The target was bacterial 6-carboxy-5,6,7,8-tetrahydropterin synthase. Its site was a largely helical surface bordered by loops, with aromatic side chains lying among charged ones.

Target sequence: MYKLVITSKFSAAHRLVDYPGACARIHGHNWTVKVTVAAKDVDDNGMVVDLVELKRHIDACVDQFDHRVLNDVPPFDRLNPTSENIAKYLYDFISERIDIKVEEVQVAEVDDYAVIFSPPND

Starting binder, a 117-residue nanobody: EVQLVESGGGLVQPGGSLRLSCAASGGNSRLFGVGWFRQAPGKEREFVAAIYSSFDLTAYADSVKGRFTISADNSKNTAYLQMNSLKPEDTAVYYCAKLILIGEYDWGQGTLVTVSS

Folding the sequences together gives this model.
């Protein structure tokens, strides 16, 4: 089993609705997204996939959030844009758009901690 | 490449009902997030409803809330729009859409709904 990790980044603001702390005010982060994909075998050239091409597709998916207030981007106009919800959304969105199995998506709003989403019992 | 096909449109009396279907096929045809839009003659295409089934989240335009219900059957890669209590103002071509990128959608061909006595 090979696992490949692609890093993508976006800069966006958000606020957390009905939250009693400072996060209820609009504020910005430089978000880091790490997408892990898995494959059983390599091709005749010894590669799972072209990593540069895979990164291009993942960057295109992540770029929809760049330079935005996330609360204005569906579904986050109706769903709190927490790191948890962003990770699950990106997992689903990226999985629809690439032909390789997405193992997990990691989202970090700061360097100190991150949220990983992977589907249950997978 | 994903292909979206709408069906179920037609002519109906005010107060009647129709059920629209959107079947996805080809490429990666999973319907994680899907929307319905409509366009009346001489007007811009407007949002009707969306479903994000992984979040159990639905959204509706105010003009249809309480009358329309969006659902999805991911085992069939099909989304549905149940339209009840139809009004002449609901007359439009209805499109399903899957977001590809910001500003870029996969659109179906559209299905015409006419509400007229």
């Amino acid at each position: 089993m090979y696992k490949l990790v692609i890093t993508s980044k976006f800069s966006a603001a958000h606020r957390l609705v009905d939250y009693p702390g400072a996060c209820a005010r609009i504020h910005g982060h430089n978000w880091t997204v790490k997408v892990t994909v898995a494959a059983k075998d390599v091709d005749d050239n010894g590669m799972v996939v072209d990593l540069v091409e895979l990164k291009r597709h993942i960057d295109a998916c992540v770029d929809q959030f760049d330079h935005r207030v996330l609360n204005d981007v569906p579904p986050f106009d109706r769903l709190n844009p927490t790191s948890e919800n962003i990770a699950k959304y990106l997992y689903d969105f990226i999985s629809e758009r690439i032909d390789i199995k997405v193992e997990e998506v990691q989202v970090a709003e700061v360097d100190d901690y991150a949220v990983i989403f992977s589907p249950p019992n997978d | 490449e994903v292909q979206l096909v709408e069906s179920g449109g037609g002519l109906v009396q005010p107060g009647g009902s129709l059920r629209l279907s959107c079947a996805a096929s080809g490429g990666n045809s999973r319907l994680f997030g899907v929307g319905w839009f409509r366009q009346a003659p001489g007007k811009e295409r407007e949002f009707v409803a969306a479903i994000y089934s992984s979040f159990d989240l639905t959204a509706y335009a105010d003009s249809v809330k309480g009358r329309f219900t969006i659902s999805a059957d991911n085992s069939k890669n099909t989304a549905y729009l149940q339209m009840n209590s139809l009004k002449p103002e609901d007359t439009a071509v209805y499109y399903c859409a899957k977001l590809i990128l910001i500003g870029e959608y996969d659109w179906g061909q559209g299905t015409l709904v006419t509400v007229s006595s």

All structures and binding effects described here were computed, not measured. Numbering runs sequentially along each chain and follows no antibody scheme. Each variant was made from, and compared with, the best design so far, called the reference.

At the outset, the binder's CDR1 loop lay against target D92, S95 and E96. CDR2 covered target P75, R78, L79, N85, K88 and Y89, while CDR3 reached target Q64, R68, F93 and R97.

With L99N+L101F, predicted affinity was lower. Binder L99 had rested against target F93 and made a backbone hydrogen bond to R97, whereas binder L101 had only grazed target A60. Asparagine may have been a poor replacement for leucine beside an aromatic ring, but the variant could not be placed reliably, so its contacts were unknown.

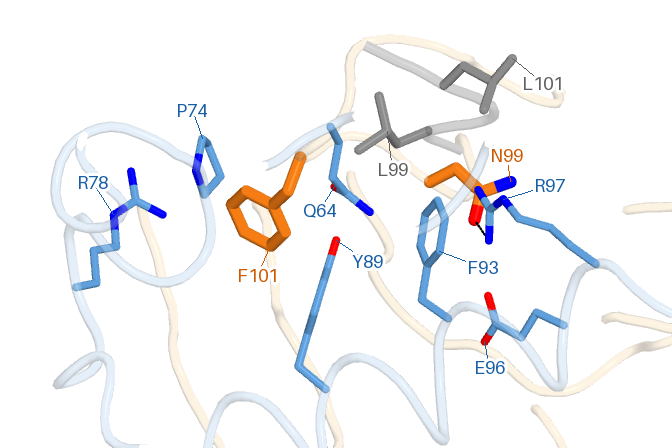
L99N+L101F near target Q64, Y89, F93 and R97, with old side chains in gray, new ones in orange and target residues in blue. These views use one predicted model apiece and draw its polar contacts as dashes; only those that persist from model to model count as bonds in the text.

L31F+S54D+L99Y was expected to be a weaker binder, and no dependable binding geometry emerged. Binder S54 had hydrogen-bonded to target D92, so aspartate there could have set two negative charges together. The rings replacing binder L31, near target E96, and binder L99, against target F93, could also have contributed.

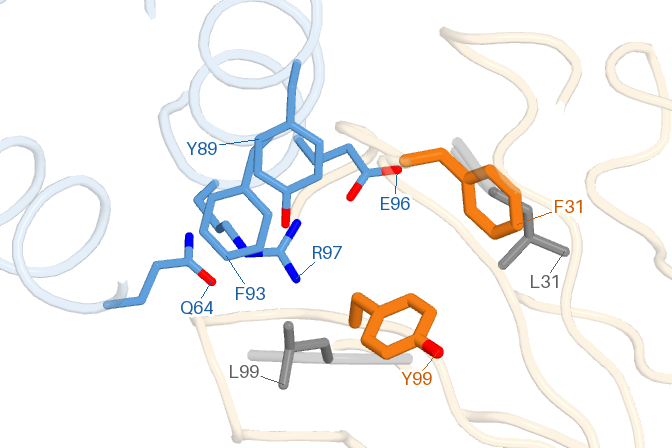
L99Y and L31F overlaid on the reference pose, with target F93, E96 and R97.

S29A+S53W was predicted to destabilize the complex. Neither binder serine had kept a steady contact with the target, and the variant's placement was uncertain, so the contacts did not explain the loss.

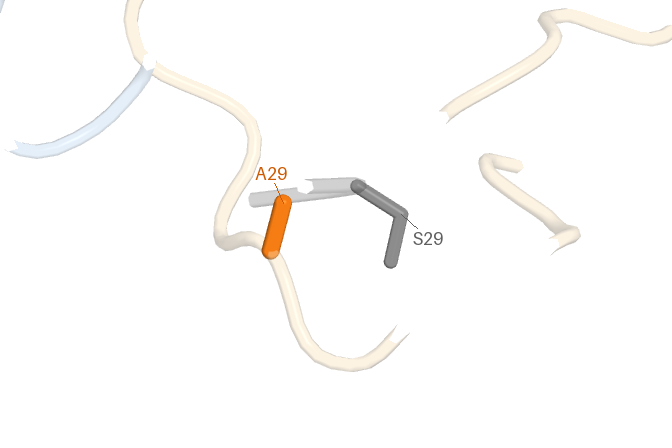
S29A overlaid on the reference pose, with no target residue close enough to be drawn.

Predicted affinity was lower for F55Y+I100F, which had no reliable pose. Binder F55 had nestled among target L79, N85, K88 and Y89, where an added hydroxyl might have been hard to accommodate. Binder I100 had bonded to target R97 through its backbone, an arrangement that a bulkier side chain might have disturbed.

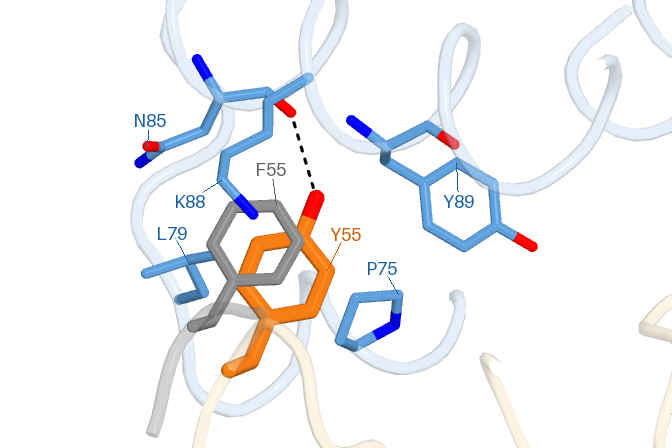
F55Y among target P75, L79, N85, K88 and Y89.

L57Y+K98N gave what was expected to be a weaker binder. Binder L57 had leaned on target R78, and binder K98 on target E96. The new contacts could not be established, but added bulk at 57 and the loss of a positive charge near the glutamate were both plausible costs.

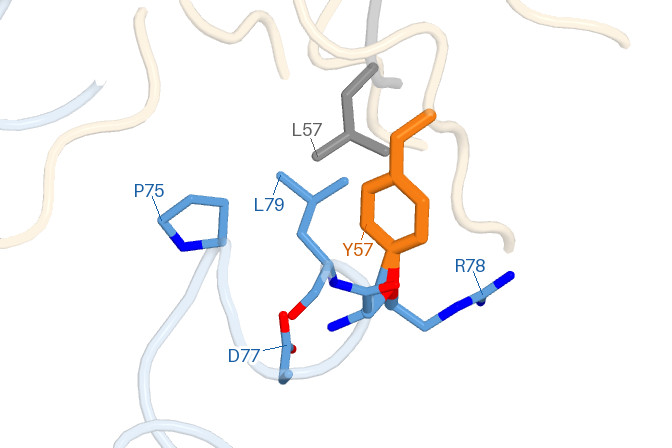
L57Y beside target P75, D77, R78 and L79.

F32Y+G33H+Y52W was predicted to stabilize the complex and became the reference. Binder G33 had scarcely reached target E96, whereas H33 packed against target Y89, D92 and F93 and made a backbone hydrogen bond to E96. Binder Y32 kept the phenylalanine's contacts with target D92 and E96. Binder W52 retained target P75 but gave up Y89, and binder A59 lost its contact with target R78. Filling the space beside the glycine was a likely source of the gain, although no substitution was tested alone.

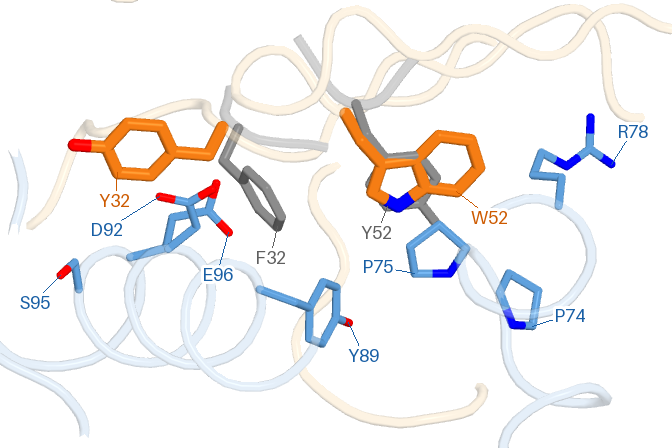
F32Y and Y52W with target P75, Y89, D92 and E96.

For L57N+I100R, predicted affinity was much lower, and the binding geometry was unresolved. Asparagine offered less nonpolar surface than binder L57 had laid against target R78. Binder I100 had lightly touched target F93 and R97, so arginine there may have met a like charge.

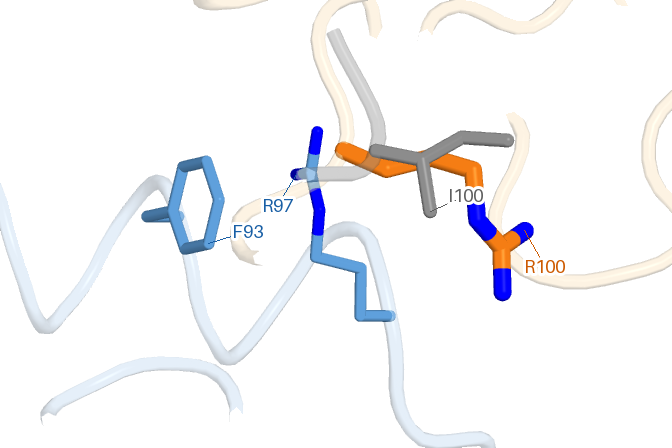
I100R overlaid on the reference pose, beside target F93 and R97.

G27Y+L57F was expected to be a far weaker binder. Binder G27 had just brushed target D99, and binder L57 had packed against target R78. With no trustworthy model of the new complex, either lost glycine flexibility in CDR1 or a poorly fitting ring at 57 could have been responsible.

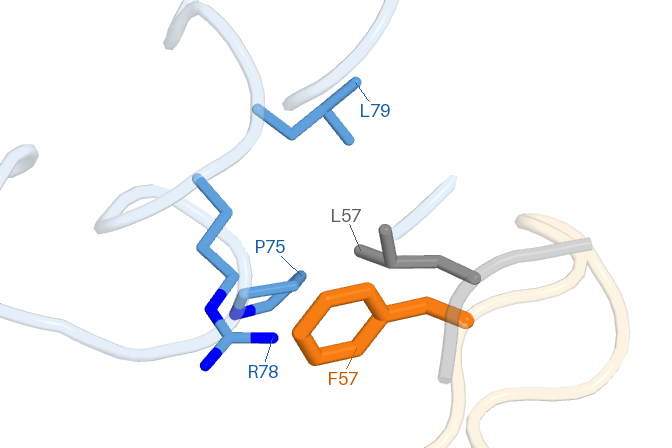
L57F near target P75, R78 and L79.

L99M+I102L left predicted affinity essentially unchanged, and the reference was retained. Binder M99 made a backbone hydrogen bond to target R97, which L99 had only skimmed in the reference. Binder L102, however, lay more loosely against target Q64 than I102 had. A small gain and a small loss may have cancelled.

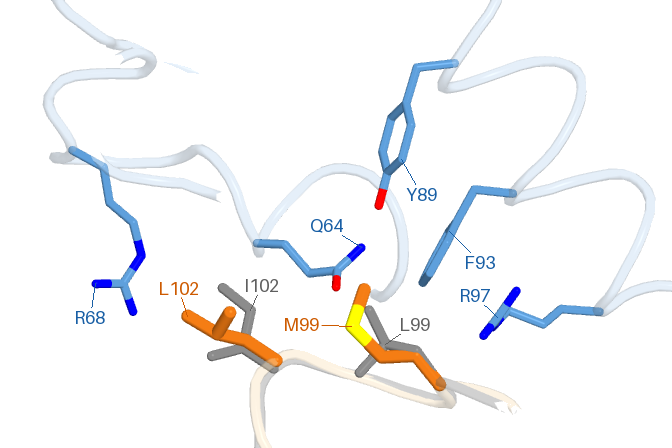
L99M+I102L with target Q64, R68, F93 and R97.

L57W+L99D was predicted to destabilize the complex severely and yielded no dependable pose. A large indole replaced the binder leucine against target R78, and a carboxylate replaced the one near target F93 and R97. Crowding at 57 or the cost of stripping water from aspartate may have outweighed any attraction to the arginines.

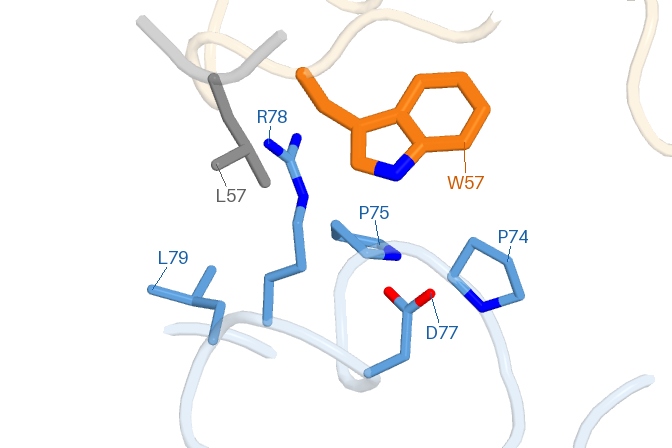
L57W beside target P74, P75, R78 and L79.

Predicted affinity was higher with H33I+I100T, and both substitutions were carried forward. Binder I33 preserved the histidine's contacts, while T100 settled against target F93, which I100 had hardly touched. Binder L101 gained a backbone hydrogen bond to target Q64 and packing against F65 and Y89, although binder N28 lost its packing against target E96. This suggested that the smaller threonine let CDR3 seat more closely, but its effect was not isolated.

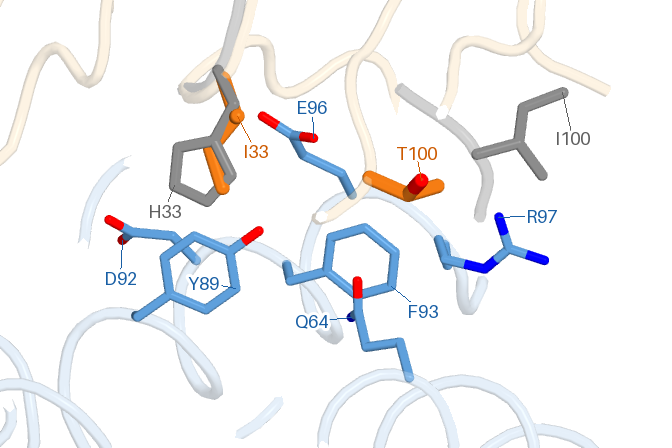
H33I+I100T with target Y89, D92, F93, E96 and R97.

I33H+L101A was expected to be a stronger binder and became the new reference. The restored binder H33 made the same contacts as isoleucine. Binder A101 kept the backbone hydrogen bond to target Q64 and the packing against Q64 and F65, but exchanged target F76 and Y89 for V73. Binder W52 also lost a contact with target Y89 that had been present in the preceding reference. Histidine may have suited the neighboring target D92 better, or alanine may have eased the loop's fit; the contacts alone did not account for the gain.

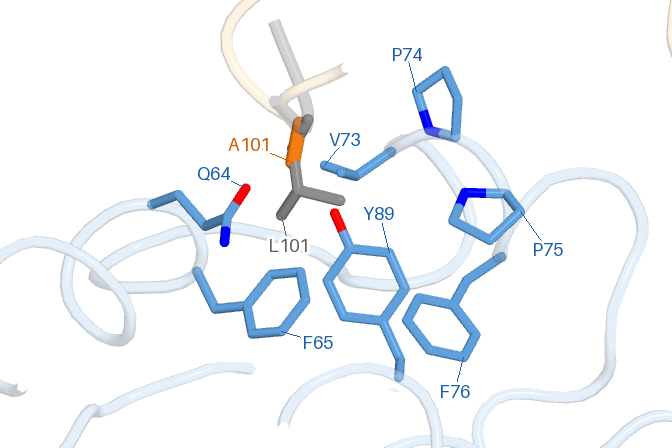
L101A among target Q64, F65, V73, F76 and Y89.

With W52F+L99Q+I102T, predicted affinity was much lower. Binder F52 kept the tryptophan's contacts with target P74 and P75 and added Y89, and binder Q99 retained the backbone bond to target R97. The visible losses lay further along CDR3: binder T102 lacked the isoleucine's hold on target Q64, binder A101 lost both its bond and its packing to that glutamine, and binder T100 came away from target F93. Loosening of this loop was the likeliest explanation.

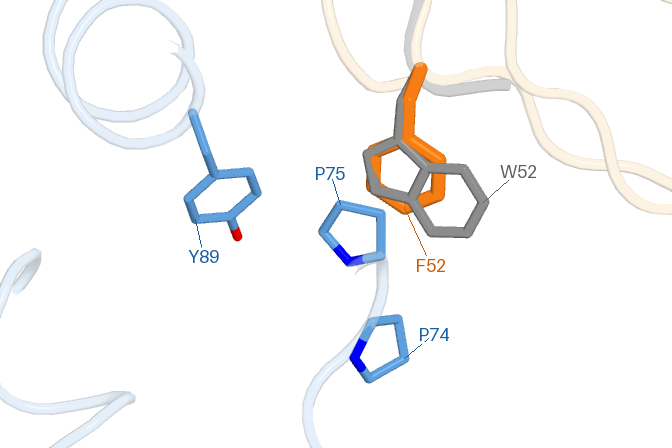
W52F against target P74, P75 and Y89.

R30K+S54I was predicted to destabilize the complex strongly, and the variant could not be positioned with confidence. Binder S54 had bonded to target K88 through its backbone and to D92 through its hydroxyl, which isoleucine lacks. That loss probably mattered, though replacing binder R30, which had lain against target S95, may have added to it.

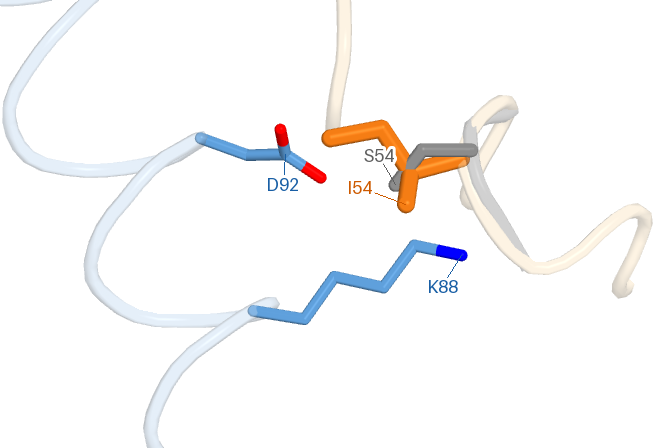
S54I overlaid on the reference pose, beside target K88 and D92.

N28Q+L31R+L99W was expected to be a much weaker binder. Binder N28 had made only glancing contact with target S95, I98 and D99, as had binder L31 with target E96, while the backbone of binder L99 had bonded to target R97. Tryptophan might have displaced CDR3, but without a reliable pose the cause remained open.

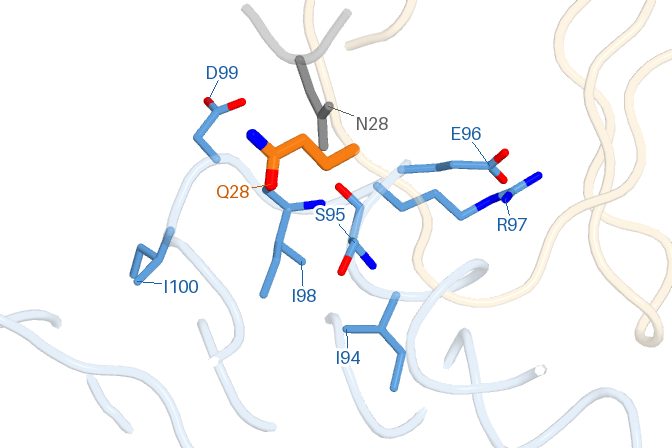
N28Q overlaid on the reference pose, near target S95, E96, I98 and D99.

W52Y+A101L made no appreciable difference to predicted affinity, so the reference stood. Binder Y52 traded target P74 for Y89, and binder L101 added target Y89 to the alanine's contacts, but binder T100 lost its packing against target F93. Extra contact with target Y89 thus brought no evident net benefit.

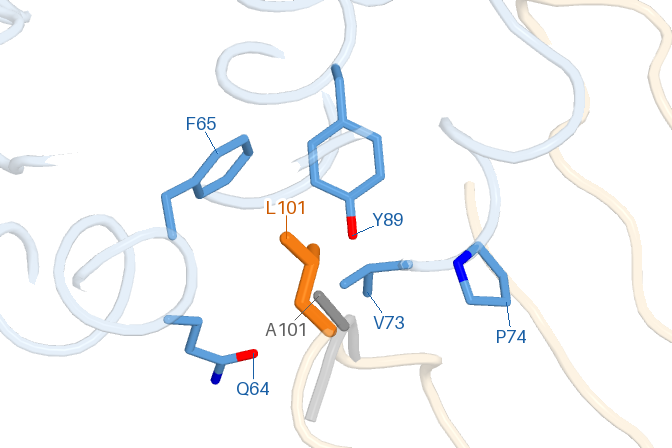
A101L among target Q64, F65, V73, P74 and Y89.

The best design overall carried F32Y+G33H+Y52W+I100T+L101A relative to the start. Its predicted affinity was much higher than that of the starting nanobody, and its interface was modelled with confidence.

Final sequence: EVQLVESGGGLVQPGGSLRLSCAASGGNSRLYHVGWFRQAPGKEREFVAAIWSSFDLTAYADSVKGRFTISADNSKNTAYLQMNSLKPEDTAVYYCAKLTAIGEYDWGQGTLVTVSS

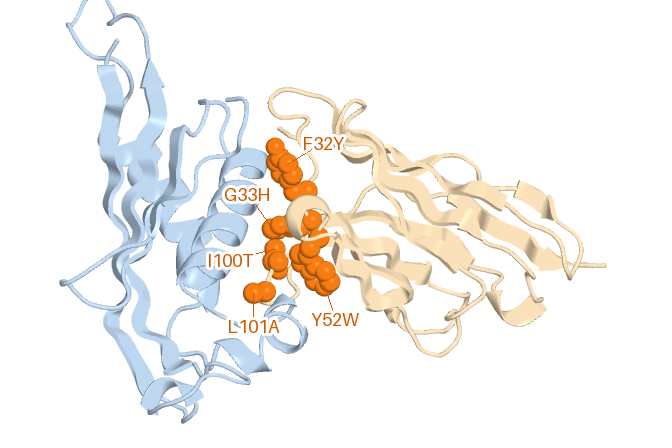
The whole final complex, with the target in pale blue, the binder in pale orange and side chains that differ from the start as orange spheres.

Taken together, the predictions favored a binder that engaged this target with all three loops. In CDR1 they favored an aromatic residue at 32 against target D92 and E96, and a side chain at 33 able to reach target Y89 and F93, as both histidine and isoleucine did. In CDR2 the favored arrangement was tryptophan or tyrosine at 52 over target P75, serine at 54 bonded to target D92, phenylalanine at 55 among target L79, K88 and Y89, and leucine at 57 against target R78. In CDR3 it was leucine or methionine at 99, threonine at 100 and aliphatic residues at 101 and 102, with backbone hydrogen bonds to target R97 and Q64.

The predictions disfavored variants that replaced binder S54 or L57, put polar or aromatic residues at 99, placed phenylalanine or arginine at 100, or loosened CDR3 from target Q64. Because every variant combined substitutions, these position-by-position preferences remained inferences.